# Fitting a nanobody to holo-[acyl-carrier-protein] synthase

How do you cover a greasy patch that has charges all around it? That is the problem at this site on holo-[acyl-carrier-protein] synthase, where phenylalanines and isoleucines lie among arginines, lysines and carboxylates. A binder that pushes water away from those charged groups has to offer them something in return.

We will follow a nanobody through a series of mutations, comparing each variant with the best design so far, which we call the baseline. All the structures and binding outcomes here are computed, and none is measured.

Here is the target: MICGVGIDIIELNRMEALIERNERFIERILTENEQRKFQRLSANRKVEYIAGRFAAKEAFAKAVGTGIGKVSFKDIEIINNDYGAPNMKVKGYNDNVIHLSISHSKTYAVANVVLETRE

And here is the starting nanobody: EVQLVESGGGVVQPGRSLRLSCAASGFTIEDEILHWVRQAPGKGLEWIGQIMFLGYTHYNPSLKSLVTISRDDSTNTLYLQMNSLRAEDTAIYYCARQNDLVSGNYFDYWGKGTLVTVSS

Structure prediction before any mutation:
């Protein structure tokens, strides 16, 4: 049963400005595994990556409907599967099915989250 | 030194609107996650909502239609707009800064609060 849907859109230039002025943003938003992936990316790919991950985590917060404060950004982890598709795991949501899609253009990153209960 | 100072509280009639302010110093509010929380007489703390990086907001679902959180980055001030006030909205209203160390509602700095009394 679908119990929540969230979508978020992030302007890449705003994200670039944010990570430039806020030295701790990456550390505060990304898990250790996500940070290791981030560090290996080229400069343009870094902005796309963080914008997509932030959009996904915001979309999850919208799908839950209680905001991010109950679940930390670091409790949400997005790992690509063997086919390159992003999968979201969230602490405390092991009994839920979480569907995630992330898309990018030259200007935006968009993420959609659909949250289901197993019953 | 980090400080949060709420203002704008007072006595208001039911049905009216009120805007509370939270002046921040010692940090840039754009770089932090900030919350509004209230405590009614004899009750526990109730989370109202938060404002995130880039200005995204999330609200307690029971209050979502009645409140709006905003900020003015140029004055380093957080706002809470409350509409259609009811007697049950009587409370001390606090702004708080989120501590990012652990999941959940860990706040590292709080204001002293501003009292709102909704009374005929």
């Amino acid at each position: 049963m679908i119990c929540g849907v969230g979508i978020d859109i992030i302007e890449l230039n705003r994200m670039e400005a944010l990570i430039e002025r806020n030295e701790r943003f990456i550390e505060r938003i990304l898990t250790e595994n996500e940070q290791r992936k981030f560090q290996r990316l080229s400069a343009n790919r870094k902005v796309e990556y963080i914008a997509g991950r932030f959009a996904a985590k915001e979309a999850f917060a919208k799908a839950v409907g209680t905001g991010i404060g109950k679940v930390s950004f670091k409790d949400i982890e997005i790992i690509n599967n063997d086919y390159g598709a992003p999968n979201m795991k969230v602490k405390g949501y092991n009994d839920n099915v979480i569907h995630l899609s992330i898309s990018h253009s030259k200007t935006y990153a968009v993420a959609n989250v659909v949250l289901e209960t197993r019953e | 030194e980090v400080q949060l100072v709420e203002s704008g509280g007072g006595v208001v009639q039911p049905g009216r609107s009120l805007r509370l302010s939270c002046a921040a110093s010692g940090f840039t509010i754009e770089d932090e996650i900030l919350h509004w929380v209230r405590q009614a007489p004899g009750k526990g703390l109730e989370w109202i909502g938060q404002i995130m990086f880039l200005g995204y907001t999330h609200y307690n679902p029971s209050l979502k239609s009645l409140v709006t959180i905003s900020r003015d980055d140029s004055t380093n001030t957080l706002y809470l707009q409350m509409n259609s006030l009811r007697a049950e909205d009587t409370a001390i209203y606090y702004c708080a800064r989120q501590n990012d160390l652990v999941s959940g509602n860990y706040f590292d700095y709080w204001g002293k609060g501003t009292l709102v009394t909704v009374s005929s």

Residues are numbered sequentially along each chain, without an antibody scheme.

## CDR1, CDR3 and the target's charged rim

Our first step is Glu30Gly + Tyr59Arg, and taken as a pair, these mutations are predicted to disfavor binding. In CDR1, Glu30 lies against the target's Arg21 and forms a salt bridge that glycine cannot make, while Tyr59 in CDR2 only grazes the target's Gly65. The variant cannot be placed reliably, so blaming the lost bridge is an inference.

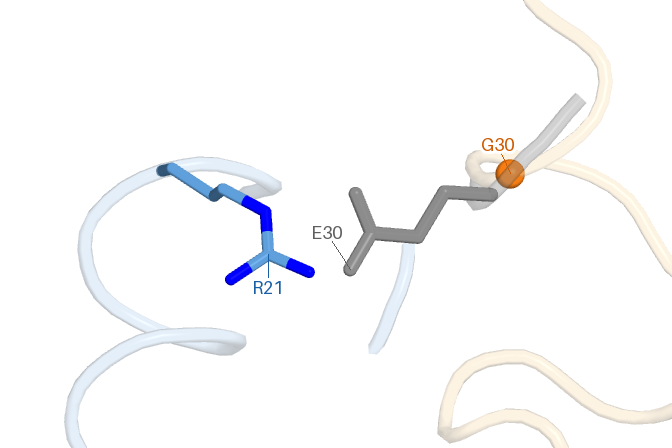
Glu30Gly beside the target's Arg21, with the old side chain in gray, the new residue in orange and the target in blue. Throughout, dashed lines are the polar contacts of just the one model drawn; only those that persist from model to model count as bonds in the text.

With Glu32Tyr + Ser103Tyr, the modelled affinity falls. Glu32 in CDR1 pairs with the target's Arg28, and Ser103 in CDR3 hydrogen-bonds to its Asp75. The tyrosines remove a charge and add bulk, but without a dependable structure we cannot say which matters.

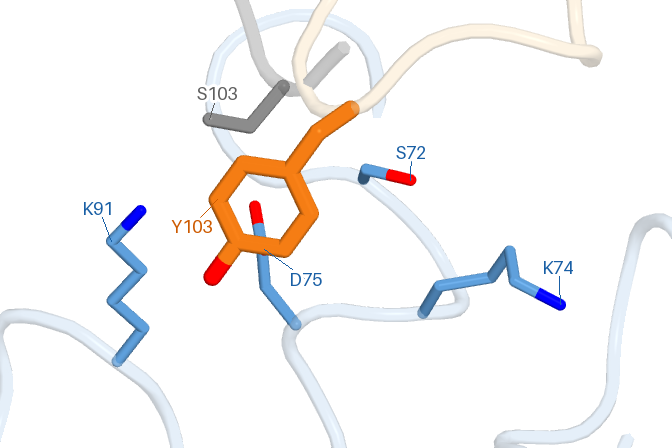
Ser103Tyr, laid onto the baseline pose, near the target's Ser72, Lys74 and Asp75.

Next comes Asp100Ser, which the prediction classes as affinity-enhancing. In CDR3, Asp100 makes salt bridges to the target's Arg24 and Arg28; serine gives these up but still rests against Arg28 and hydrogen-bonds to it. The binder's Leu101 now reaches the target's Glu27, its Gly104 backbone bonds to Ser72, and its Tyr56 leaves Ile9 and Ile10 to bond with Asp8. Perhaps a small, neutral residue lets the loops settle better. We carry Ser100 forward.

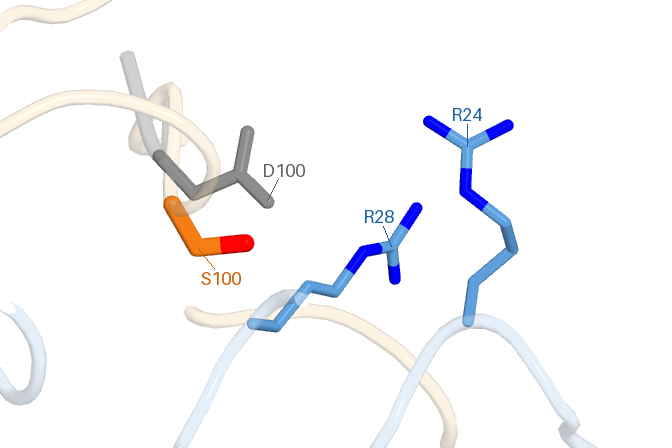
Asp100Ser with the target's Arg24 and Arg28.

## CDR3, CDR2 and the target's glycine-rich loop

Taken together, Ile33Val + Asn105Arg appear binding-neutral in the prediction. The shorter valine in CDR1 loses touch with the target's Phe73, while arginine in CDR3 preserves asparagine's hydrogen bond to the target's Gly69 backbone. Some neighboring CDR3 contacts also go, at no evident net cost. The baseline stays.

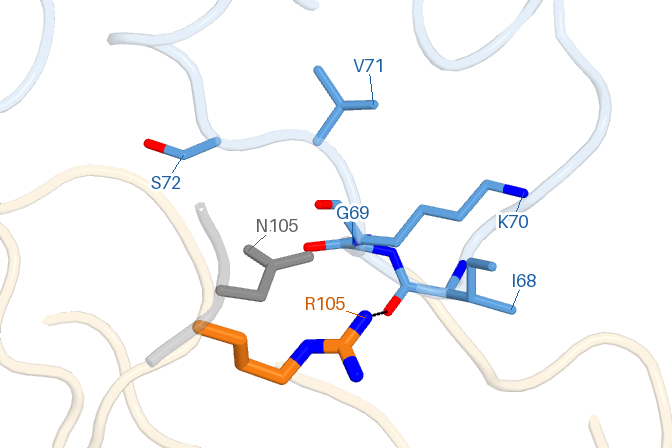
Asn105Arg beside the target loop from Ile68 to Ser72.

With Ser100Thr, the predicted affinity stays where it was. Threonine still leans on the target's Arg28 but lacks serine's hydrogen bond, which suggests that this bond is dispensable. We keep serine.

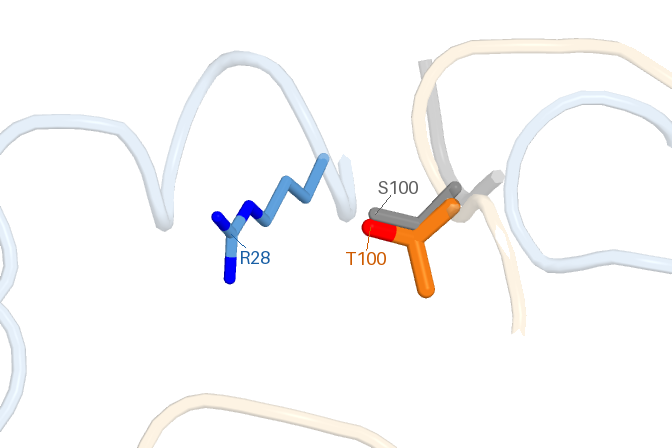
Ser100Thr next to the target's Arg28.

For Tyr59Arg + Ser100Arg, the computed verdict is strongly affinity-reducing. Tyr59 merely brushes the target's Thr66 and Gly67, whereas Ser100 sits against its Arg28. No trustworthy pose emerges, though an arginine at 100 would plausibly bring both crowding and repulsion.

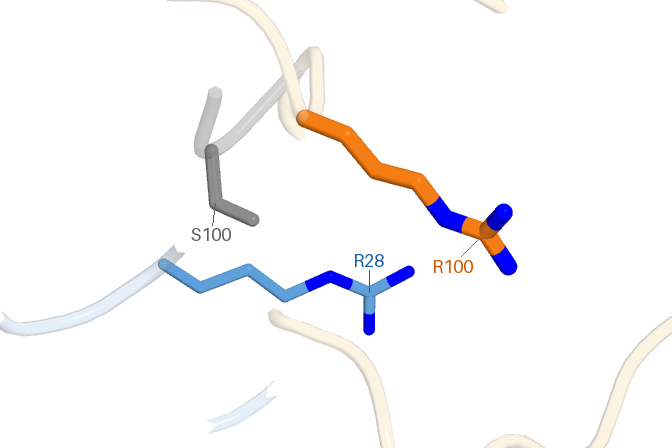
Ser100Arg, superimposed on the baseline pose, beside the target's Arg28.

Taken on its own, Asn105Tyr is predicted to be binding-neutral. Tyrosine spreads over the target's Ile68, Gly69, Val71 and Ser72, hydrogen-bonding to the backbone of Val71 instead of Gly69. Notice that touching more of the target need not help. Asn105 remains in the baseline.

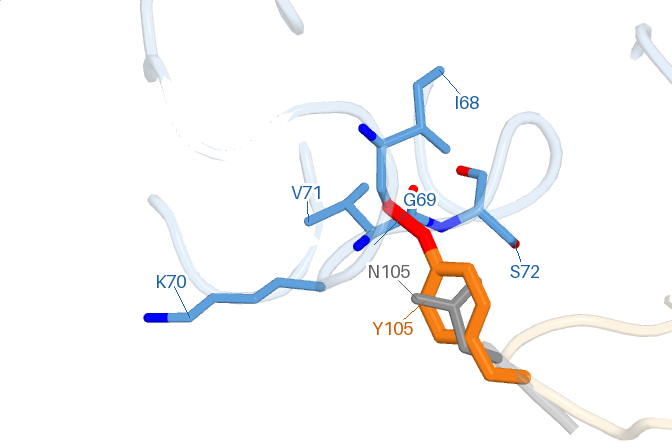
Asn105Tyr with the target's Ile68, Gly69, Lys70, Val71 and Ser72.

With Met52Ala + Asn105Val, the expected affinity drops. Alanine removes most of a CDR2 side chain that touches the target's Phe73, and valine cannot make asparagine's side-chain bond to Gly69. The variant's placement is uncertain, and this step alone cannot separate the two effects.

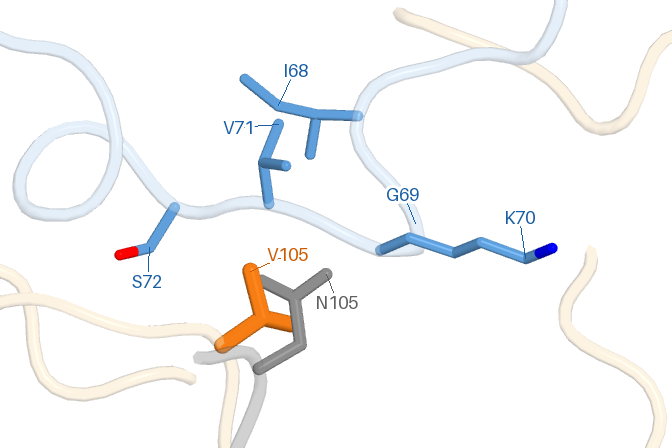
Asn105Val, laid onto the baseline pose, along target residues Ile68 to Ser72.

Ser100Trp + Asn105Gly is classed as sharply reducing the predicted affinity. The old side chains hydrogen-bond to the target's Arg28 and Gly69, and we have no reliable view of the new ones. Tryptophan may be too large, and glycine may loosen CDR3.

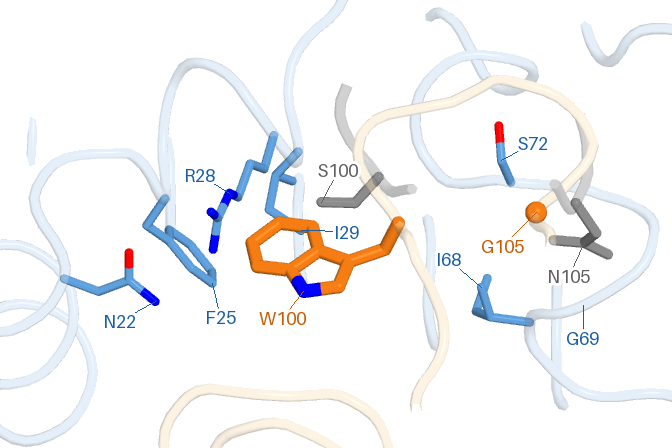
Ser100Trp + Asn105Gly among target residues including Phe25, Arg28, Gly69 and Ser72.

As a pair, Gln50Ala + Asn105Val appear to favor binding greatly in the prediction. In CDR2, Gln50 hardly reaches the target's Gly69, and alanine makes no lasting contact. Valine trades the Gly69 hydrogen bond for packing against the target's Lys70 and Ser72. Removing a poorly satisfied polar group at 50 may help, as may the new packing. Valine's presence here also casts suspicion on Met52Ala in the earlier pair. Ala50 and Val105 both join the baseline.

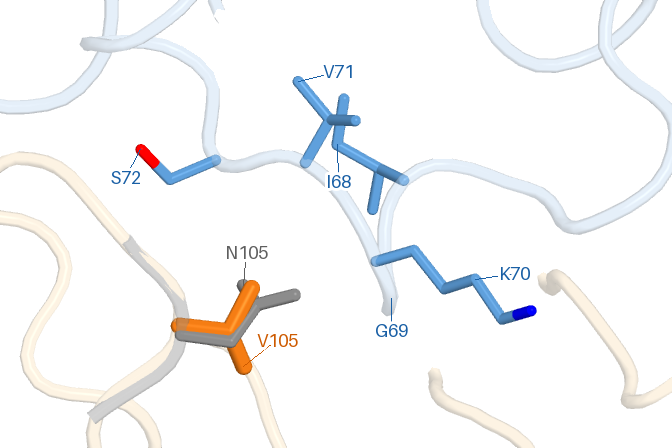
Asn105Val beside the target loop that includes Gly69, Lys70 and Ser72.

## The hydrophobic patch and its polar edge

With Phe53Asp + Ser100Arg, the modelled affinity falls steeply. Phe53 in CDR2 nestles among the target's Phe25, Arg28, Ile29, Phe54 and Phe73. Aspartate would bury a charge there, while arginine would replace serine's bond to Arg28 with a like charge. Either could explain why no convincing pose appears.

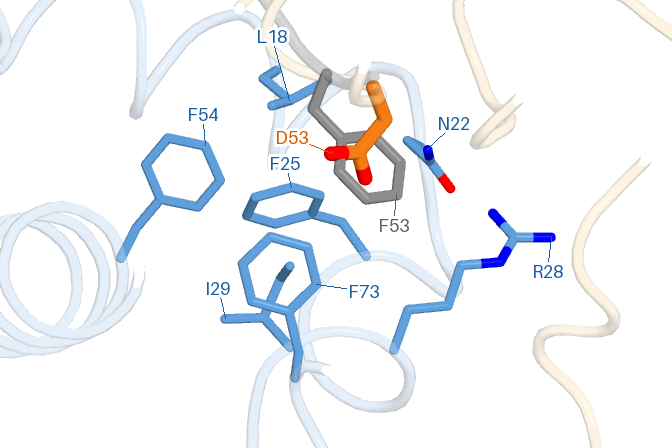
Phe53Asp, overlaid on the baseline pose, with the target's Phe25, Arg28, Ile29, Phe54 and Phe73.

Ser100Gln comes out of the calculation as strongly affinity-reducing. Glutamine touches the target's Arg28 without hydrogen-bonding to it. Meanwhile the binder's Leu101 loses its packing against Arg24 and Arg28, and its Glu30 against Arg21. Since glutamine is uncharged, length looks like the trouble.

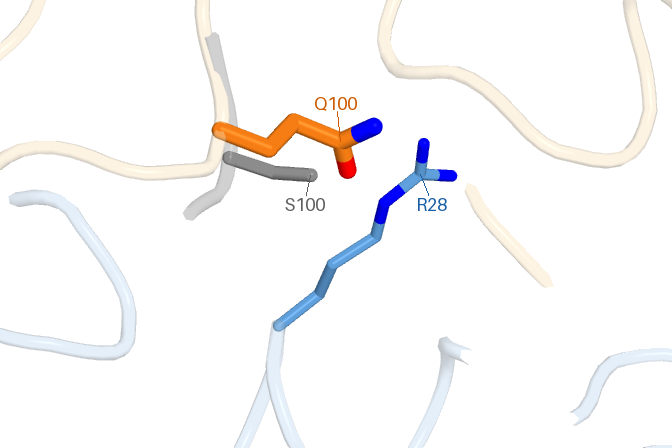
Ser100Gln beside the target's Arg28.

Taken together, Leu101Ile + Ser103Arg are predicted to disfavor binding heavily. Leucine spans the target's Arg24, Glu27 and Arg28, but isoleucine, which branches closer to the backbone, reaches only Glu27. Arginine gives up serine's bond to the target's Asp75 and lies against its positively charged Lys74. Lost packing and repulsion may both contribute.

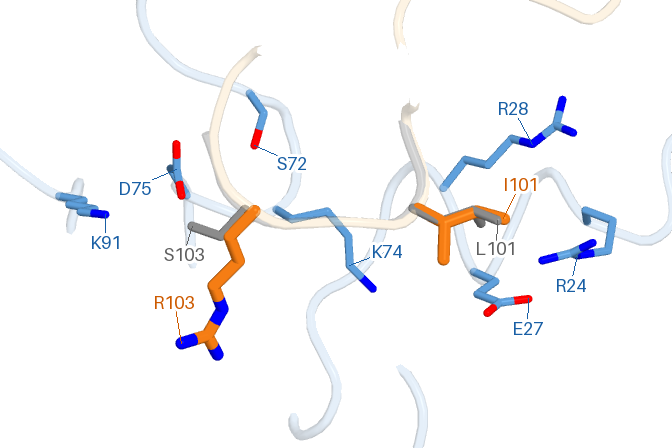
Leu101Ile + Ser103Arg with the target's Arg24, Glu27, Arg28, Lys74 and Asp75.

With Phe53Trp + Ser103Pro, the predicted affinity rises. Tryptophan keeps the target's Phe25, Arg28, Ile29 and Phe73, while the contact with Phe54 passes to the binder's Met52. Proline exchanges the Asp75 bond for packing against Lys74. Elsewhere in the binder, Ala50 and His58 gain packing, while Asp31, Ile33 and Gly104 give up contacts. The larger ring may fill the patch better and proline may steady CDR3, but neither is tested alone. We carry both forward.

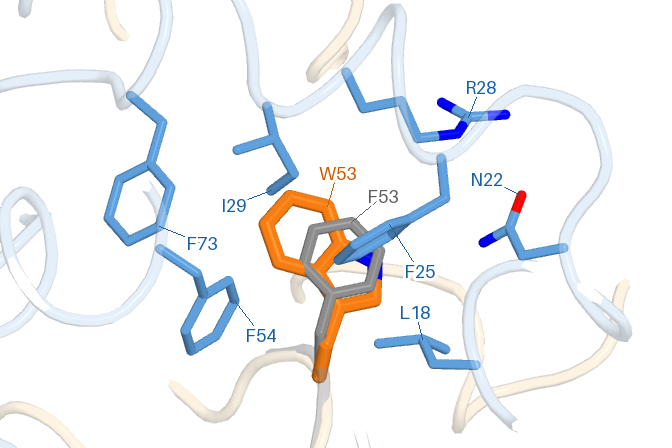
Phe53Trp among the target's Phe25, Arg28, Ile29, Phe54 and Phe73.

## Around the target's Arg21, Asp8 and Arg28

For Asp31Tyr + Val105Asp, the predicted class is strongly affinity-reducing. In CDR1, Asp31 forms a salt bridge with the target's Arg21 and contacts Asn22, while Val105 lies against the target's Lys70 and Val71. The variant has no dependable pose, so we can only infer a cost from losing the charge pair, the nonpolar contact or both.

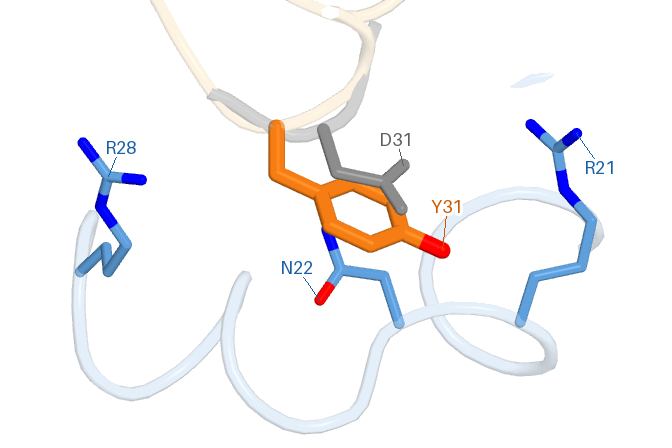
Asp31Tyr near the target's Arg21, Asn22 and Arg28.

In combination, Glu32Ala + Tyr56Ala are computed to disfavor binding severely. The first removes a salt bridge to the target's Arg28. The second removes a side chain that hydrogen-bonds to the target's Asp8 and covers its Phe54 and Glu58, leaving only a glancing touch on Glu58. The binder's Met52 also shifts from Phe54 to Glu58. We cannot divide the cost between the two mutations.

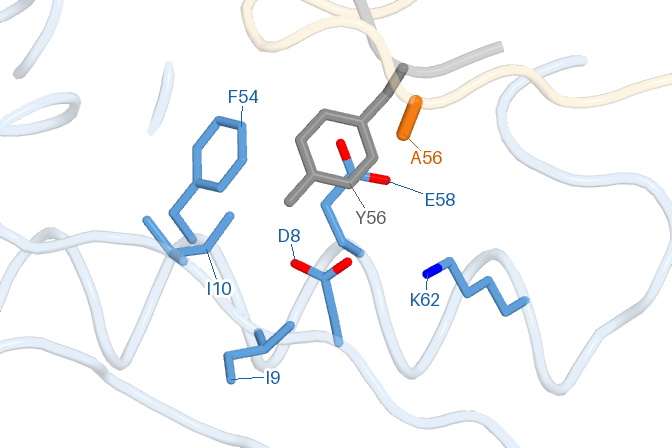
Tyr56Ala with target residues including Asp8, Phe54 and Glu58.

With Ser100Phe, the expected affinity falls a long way. The ring meets the target's Arg28 without serine's hydrogen bond. Over in CDR2, Ala50 loses the target's Ile68, and Met52 and Leu54 lose the target's Phe54. Bulk in one loop seems to unseat another.

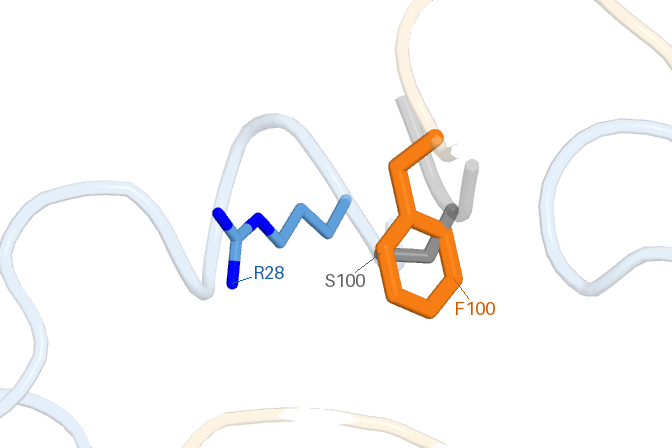
Ser100Phe next to the target's Arg28.

## The whole interface

The best design carries Gln50Ala + Phe53Trp + Asp100Ser + Ser103Pro + Asn105Val. It is predicted to bind far better than the start, and its interface is modelled with confidence.

Here is its sequence: EVQLVESGGGVVQPGRSLRLSCAASGFTIEDEILHWVRQAPGKGLEWIGAIMWLGYTHYNPSLKSLVTISRDDSTNTLYLQMNSLRAEDTAIYYCARQNSLVPGVYFDYWGKGTLVTVSS

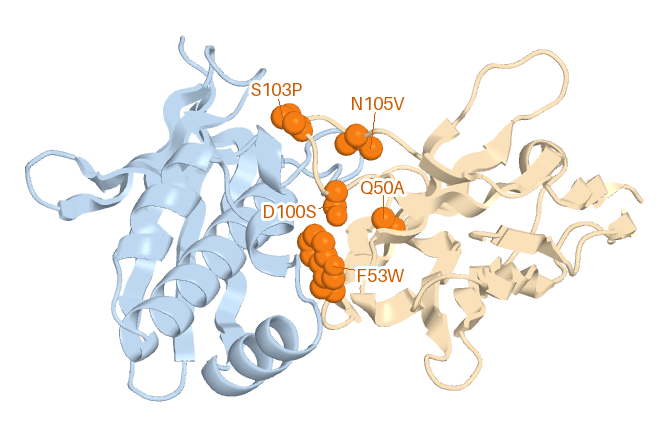
The final complex, with the target in pale blue, the binder in pale orange and the side chains that differ from the start as orange spheres.

So what does this target want? The predictions favor a hydrophobic CDR2 center, with Met52, a large aromatic at 53 and Leu54 covering the target's phenylalanine patch. Beside them, the binder's Tyr56 and His58 hydrogen-bond to the target's Asp8 and Glu58, and acidic residues at 30 to 32 meet its Arg21 and Arg28. This picture rests on paired mutations, and for Leu54 and His58 on contacts alone.

The clearest predicted preference is at binder position 100, for a small, uncharged serine or threonine, even though aspartate offers salt bridges. The predictions also favor keeping Leu101, pairing Ala50 with Val105, and pairing Trp53 with Pro103. They argue against long or bulky side chains at 100 and, less directly, against stripping CDR1 of its acids, trimming Met52 or Tyr56, or putting a charge into the hydrophobic patch.